Client: The most distinctive residue at this site is a tryptophan on a helix of the target, an ABM domain-containing protein. My binder is a nanobody, and numbering runs sequentially along each chain.

The target sequence is MMRRCCGEMDSSSRASDDSIHSQQRFNKIHQRILPRQQFNSYLGNLFIMVYTIVVHLYAKDDQECIDKLSAKLIEASRVYSKDQETISWFVMQDIKDPRAFTIVERYEQESSQKYHLENPYWKTFDPYVIPLLEKPMDLRRLEELDTSKDVVVPE

The starting nanobody is QVQLVESGGGLVQAGDSLRLACAASGIDFDIYSIGWFRQAPGKEREYIARISGDGDITYYADSVKGRYTISRDNAKNTAYLQMNSLKPEDTANYYCAALLYPFGITEAEHFDYWGQGTQVTVSS

Here is the predicted structure of the unmutated complex.
Amino acid sequence: MMRRCCGEMDSSSRASDDSIHSQQRFNKIHQRILPRQQFNSYLGNLFIMVYTIVVHLYAKDDQECIDKLSAKLIEASRVYSKDQETISWFVMQDIKDPRAFTIVERYEQESSQKYHLENPYWKTFDPYVIPLLEKPMDLRRLEELDTSKDVVVPE
Amino acid sequence: QVQLVESGGGLVQAGDSLRLACAASGIDFDIYSIGWFRQAPGKEREYIARISGDGDITYYADSVKGRYTISRDNAKNTAYLQMNSLKPEDTANYYCAALLYPFGITEAEHFDYWGQGTQVTVSS
């Protein structure tokens, strides 16, 4: 897996100064800082982090709302999973609380969200889903940690 | 380098109208959802309205529905909030915010960029 943290670039000569232990930690600050995103994606020495969004949804306490939400999420997963640069768009229901649902959206990189935003399906998904919820969606944006390399877990 | 700058606030009388503008730079404006929030002294920030990046879908909080209209002009990188039939309880600092995500998120903590606010004061 070829990864280089673009953020360490100011590096002209510095890389050798502290390269001994530090290089492997920097690599993945893709998050919202994105000013570097367009540079990173094609500076030839590609440094692409899977970009993940986790959404929690909580249906109103009404079996019809629960059933509609479940069905709409299943449809959405089938549609969105086909979007360009979308790795997966999983939908899940909590095993103890049937009102609680979770979406895990995985994209090849943060800029891949443009394809999701350009899919017109969202115009039917969001207005359908929002009235079924008891509270606003809870969304978190994440970069997947690189698990392909050895790591020492501090004591 | 991302900037959102609100303008158009001021002192008005109850029943008046105001139009706020939110001018954006440093982002690809047409894919960002734009939201308006307000905060009265001593109160938590309140979500008011949001418009999708392409302008096709809008959402309003119940407190302003029917009185406020959100719009955007992507050629000018600007979103607008038309506020009609203003009431003293509409007095607040008004903030615009931008979020790169499909429509549906209303929690302030999820928005990526914020303006510094513009004061609206409605006298009785």

Consultant: Structures and outcomes here are computed rather than measured, with each mutation's effect inferred from how a model rates the predicted interface. Each variant is compared with the template, meaning the best design so far. The starting nanobody has no reliable predicted placement on the target.

Client: What happens in the binder's CDR3 loop with F to R at position 103, T to L at position 106 and D to E at position 112?

Consultant: The combination is computed to be unfavorable. It trades an aromatic ring for a positive charge, makes a polar position hydrophobic and lengthens an acidic side chain. Neither design is placed with confidence, so contacts cannot explain the difference.

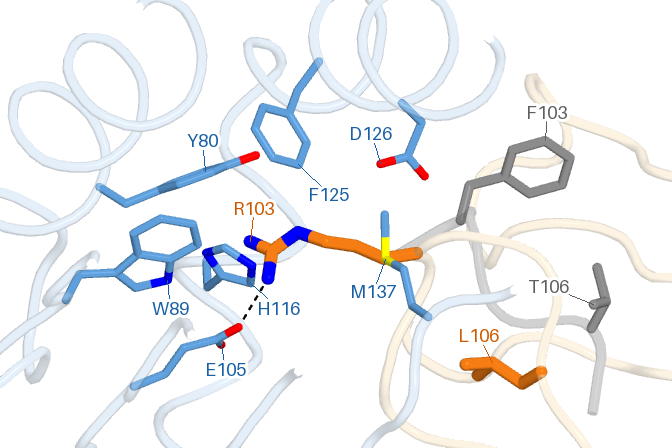
F to R at position 103 and T to L at position 106 are shown with target Y80, W89 and F125, with old side chains gray, new ones orange and target residues blue. Each close-up shows one of several predicted models, with close polar atoms joined by dashes; a bond that most other predictions lack is treated as absent in the text.

Client: How about D to L at position 54, in CDR2?

Consultant: This too is computed to be unfavorable, and the starting sequence remains the template. Leucine resembles aspartate in shape but lacks its negative charge. That charge may matter, though neither design settles clearly enough to reveal a partner for it.

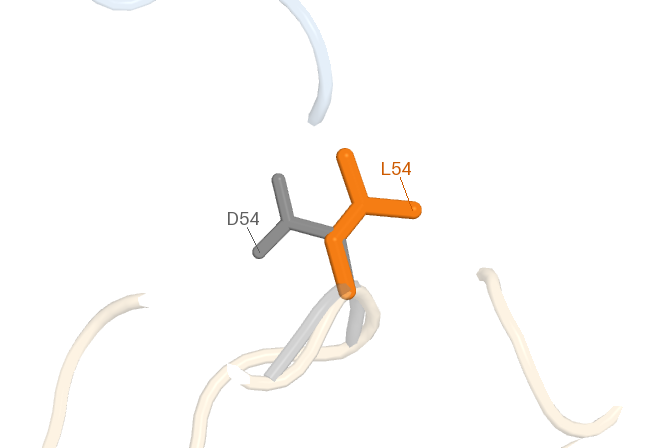
D to L at position 54 is shown with the old binder laid onto the new pose and no target residue near enough to draw.

Client: And I to L at position 31, in CDR1?

Consultant: The mutation is computed to be favorable, making this variant the template. The nanobody now takes up a defined position, with its L31 grazing target K114, L117 and E118. Leucine branches farther from the backbone than isoleucine, which may suit the loop or the neighboring target helix. Such light contact hardly explains the gain by itself.

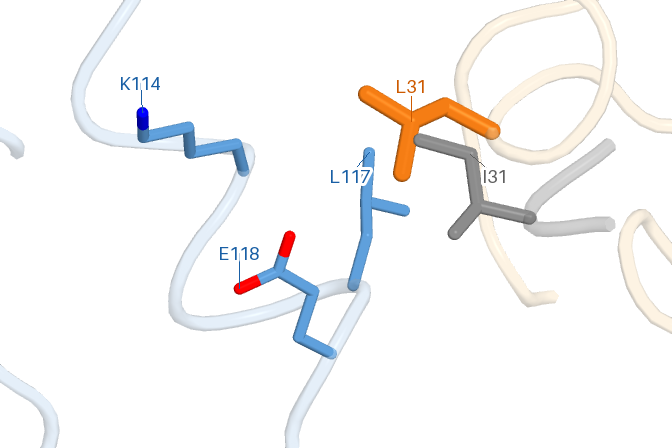
I to L at position 31 is shown with target K114, L117 and E118.

Client: What about D to E at position 54 and Y to F at position 59, in CDR2, plus D to R at position 112?

Consultant: Together they are computed to be strongly unfavorable. In the template, binder D54 rests against target W122, the helical tryptophan, and forms a salt bridge with K123. Binder D112 pairs with target R141, while binder Y59 lies against target D10. The variant loses its defined placement. An arginine facing R141 would replace attraction with repulsion, a plausible cause, but the longer acid or missing hydroxyl could contribute.

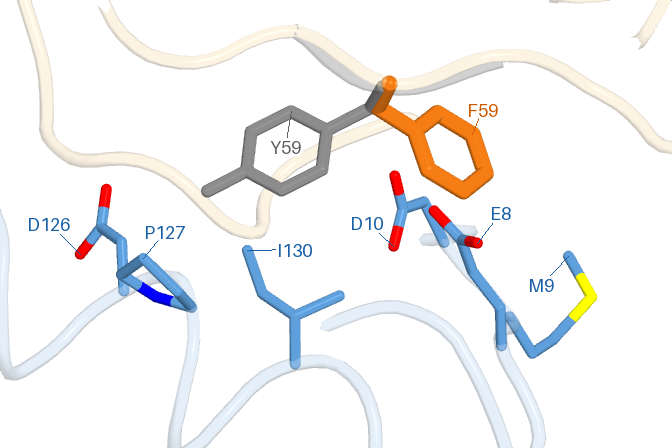
Y to F at position 59 is shown near target E8, M9 and D10, with the variant laid onto the earlier design's pose.

Client: Suppose we take L to I at position 31 with G to M at position 104, in CDR3?

Consultant: That pair is computed to be unfavorable, so L31 and G104 stay. Both touch the target only lightly, whereas I31 presses against target K114 and L117, and M104 against target D126 and I130. However, the binder shifts, and its L100 loses a backbone hydrogen bond to target R141. Closer local packing may come at the expense of alignment elsewhere.

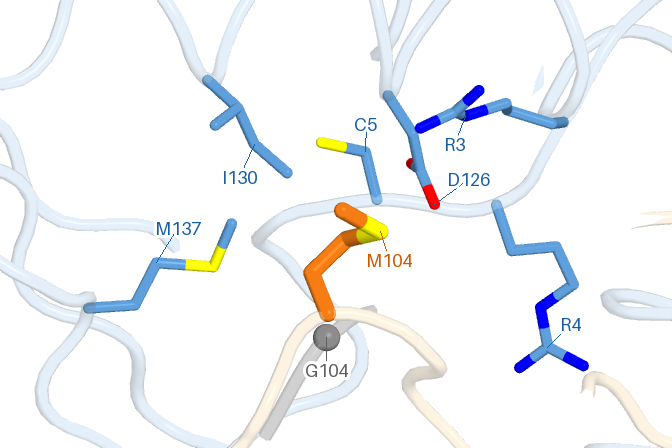
G to M at position 104 is shown with target D126, I130 and M137.

Client: What does S to F at position 52, in CDR2, do?

Consultant: On this template it is computed to be strongly unfavorable. The small serine sits against target W122, and with phenylalanine there the nanobody cannot be placed reliably. The ring may be too bulky for this particular arrangement of the loops.

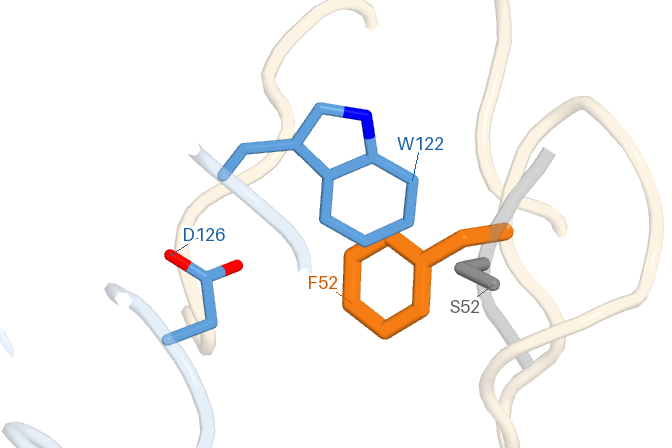
S to F at position 52 is shown with target W122 and D126.

Client: Consider I to V at position 57 in CDR2, with L to I at position 99 and L to K at position 100 in CDR3.

Consultant: This set is computed to be favorable, and all three mutations enter the template. Binder I57 contacts target W122, K123 and P127, while the smaller valine keeps only W122. Position 99 skims target R141 either way. K100, like the leucine, leans on target L117, probably through the hydrocarbon part of its side chain. It keeps the backbone hydrogen bond to target Q113 but loses the one to R141.

The binder also shifts: its G104 and H110 gain backbone hydrogen bonds to target D126 and R141, respectively, and its F103 leaves D126. That new seating may explain the gain, though no single mutation can be credited.

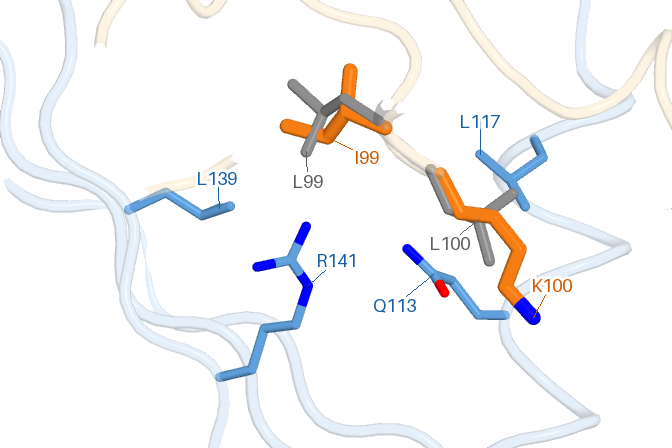
L to K at position 100 and L to I at position 99 are shown with target Q113, L117, L139 and R141.

Client: What of S to G at position 52 with F to M at position 103?

Consultant: The result is computed to be roughly neutral, leaving the template unchanged. Glycine retains only faint contact with target W122. Methionine lies against W122 as phenylalanine does, and adds a backbone hydrogen bond to target D126. A flexible hydrophobic side chain may be an adequate substitute at 103, or a gain and a loss may cancel.

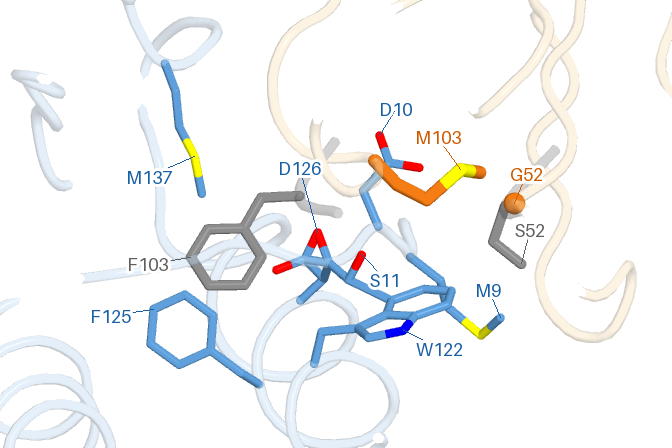
F to M at position 103 and S to G at position 52 are shown with target W122, F125, D126 and M137.

Client: How do V to I at position 57, K to L at position 100 and E to A at position 107, in CDR3, fare together?

Consultant: They are computed to be strongly unfavorable. Isoleucine regains target K123 and P127, but L100, while still against target L117, lacks the backbone hydrogen bond to Q113. Alanine scarcely reaches target P136, on which the longer glutamate rests. Either loss could matter, and the broader contact at 57 evidently does not rescue the variant.

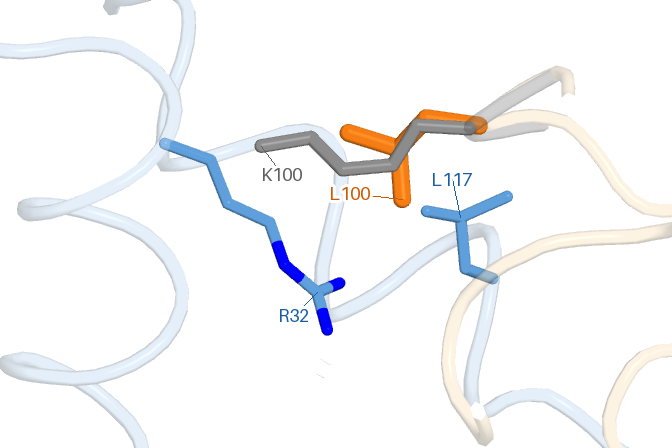
K to L at position 100 is shown with target R32 and L117, with the old binder laid onto the new pose.

Client: And S to F at position 52 together with Y to F at position 59?

Consultant: Computed to be favorable, this pair is carried into the template. F52 meets target W122 as serine does, but offers a broad aromatic surface. Neither residue at 59 holds a steady target contact. Nearby, binder T58 takes over from V57 against W122.

Phenylalanine at 52 is strongly unfavorable on the earlier template, so context matters. The shifted binder may now have room for the ring, or F59 may help indirectly. These variants cannot separate the two explanations.

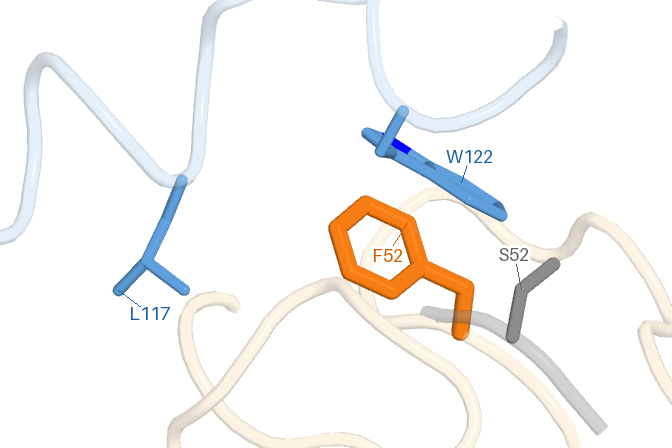
S to F at position 52 is shown with target L117 and W122.

Client: What follows from D to Y at position 56, in CDR2?

Consultant: That mutation is computed to be strongly unfavorable. Aspartate lies against target W122, and with tyrosine the binder's placement becomes uncertain. Another ring near the tryptophan may crowd it, or the loop may depend on aspartate's charge and short reach.

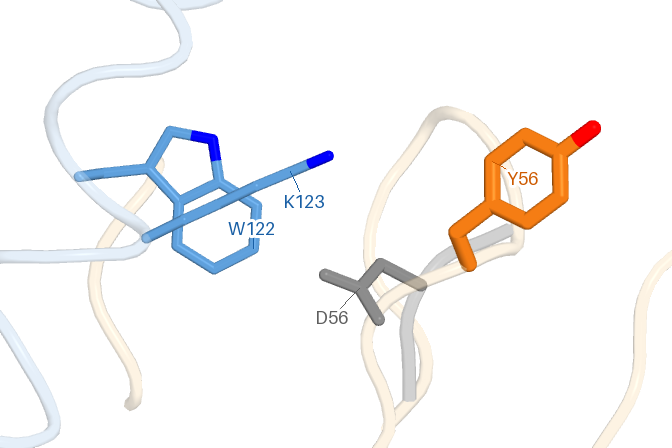
D to Y at position 56 is shown with target W122 and K123, with the variant laid onto the earlier design's pose.

Client: Within CDR3, what about I to L at position 99, Y to V at position 101 and F to G at position 103?

Consultant: The variant is computed to be strongly unfavorable. In the template, I99 only brushes target R141, but the two rings are well engaged. Binder Y101 covers target I53, V55, E105 and L139 on the strands and hydrogen bonds to E105. Binder F103 nestles among target Y80, W89, W122, F125 and M137. The variant has no dependable placement, plausibly because valine and glycine cannot fill those largely hydrophobic spaces.

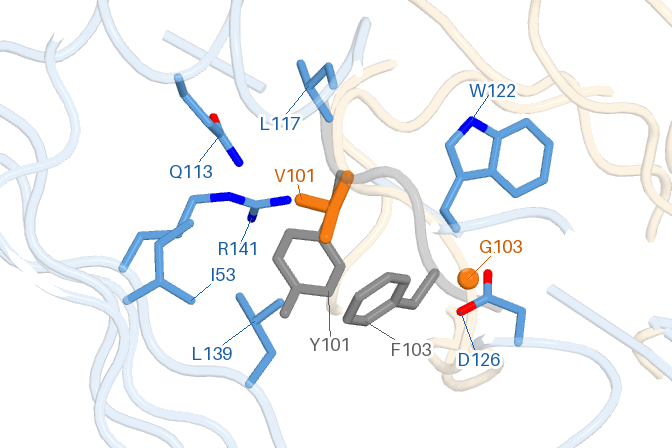
Y to V at position 101 and F to G at position 103 are shown with target I53, W122 and L139.

Client: How does D to Q at position 56 compare with the template?

Consultant: It is computed to be strongly unfavorable. Glutamine gives up aspartate's contact with target W122 and merely grazes K123. Binder T58 and F103 also leave W122, while V57 moves against it and F103 meets target D126. Since tyrosine and glutamine are both larger and uncharged, a short acidic residue may be what keeps the loops arranged around the tryptophan.

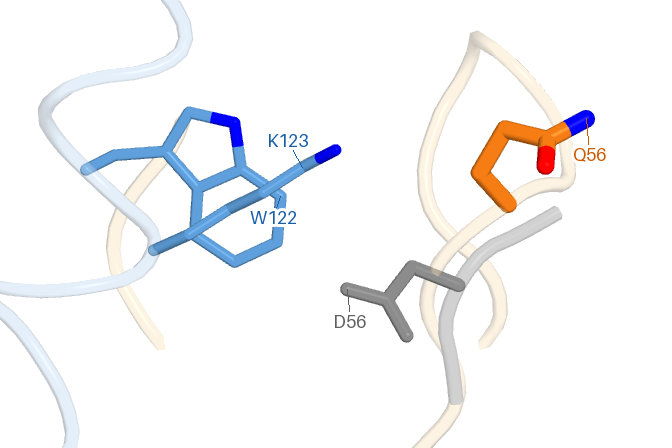
D to Q at position 56 is shown with target W122 and K123.

Client: What if D to Q at position 56 comes with Y to H at position 101 and F to L at position 103?

Consultant: All together, they are computed to be strongly unfavorable. The nanobody no longer settles in a clear position. Histidine may fall short of tyrosine's hydrogen bond to target E105, and leucine offers the aromatic cluster less surface than phenylalanine. Because glutamine at 56 is already damaging alone, though, this says little about the other two mutations.

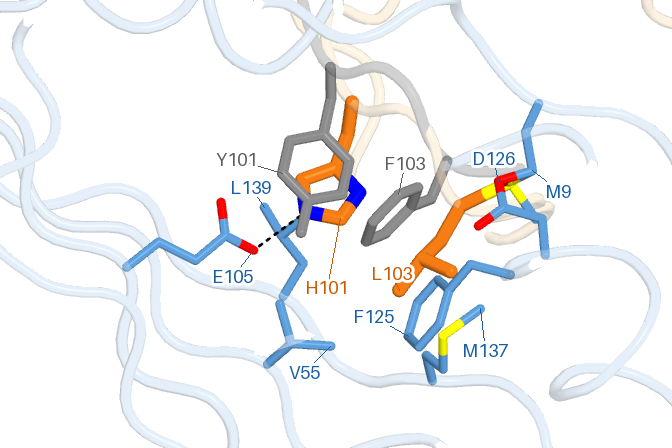
Y to H at position 101 and F to L at position 103 are shown with target V55, E105, F125 and M137.

Client: And F to H at position 103 with H to N at position 110, both in CDR3?

Consultant: This pairing is computed to be strongly unfavorable. H103 stays against target Y80, W122 and F125 and gains hydrogen bonds to Y80 and D126, but loses W89 and M137. Binder H110 lies along target D138 and L139, hydrogen bonding to D138 and the backbone of L139, whereas asparagine only skims M137 and L139. A polar ring in a hydrophobic pocket, the lost hold on the strand, or both could be responsible.

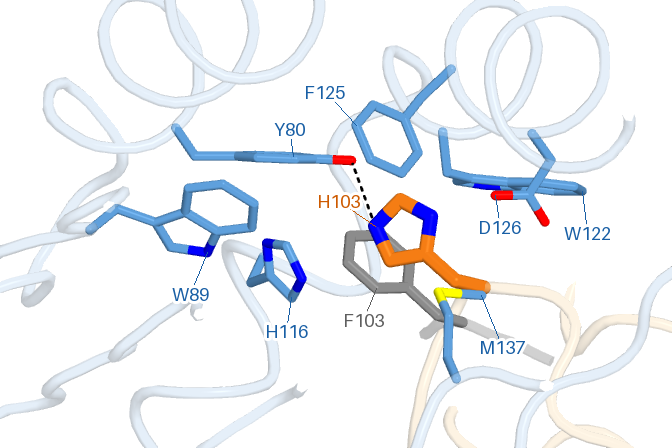
F to H at position 103 is shown with target Y80, W89, W122, F125 and D126.

Client: Which design comes out best overall?

Consultant: The current template is computed to be far more favorable than the start, with moderate confidence in its predicted interface. It carries L31, F52, V57, F59, I99 and K100. Whether it really binds is unknown.

Its sequence is QVQLVESGGGLVQAGDSLRLACAASGIDFDLYSIGWFRQAPGKEREYIARIFGDGDVTFYADSVKGRYTISRDNAKNTAYLQMNSLKPEDTANYYCAAIKYPFGITEAEHFDYWGQGTQVTVSS

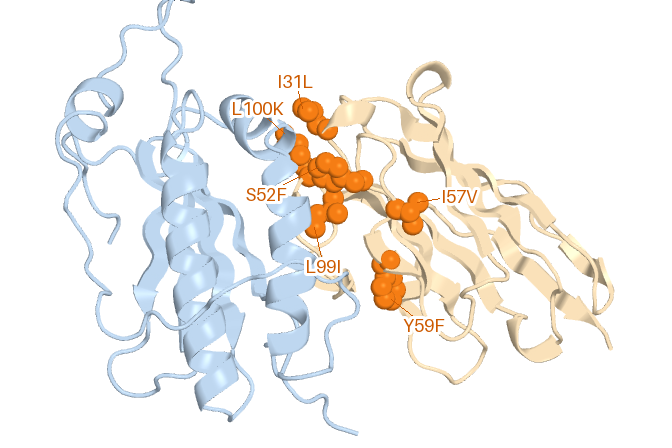
The whole final complex is shown with the target pale blue, the binder pale orange and side chains that differ from the start as orange spheres.

Client: So what does this target want from a binder?

Consultant: The predictions favor a CDR3 that fills the hydrophobic center. That means tyrosine at 101, reaching target E105, and a large nonpolar residue at 103, where phenylalanine fits and methionine may serve. Binder P102 against target W122 and I105 against M137 and L139 extend this surface. Binder L31 and K100 cover target L117, and backbone hydrogen bonds in the final design link K100 to target Q113 and R141, and G104 to target D126.

Around target W122, they favor binder D56 and T58, with F52 only in a suitable context. At the edges, they favor acids at 54 and 112 facing target K123 and R141, glutamate at 107 against target P136, and histidine at 110 beside target D138. They argue against larger neutral residues at 56 and, less specifically, against combinations that reverse the charge at 112, strip the CDR3 rings or make 103 polar.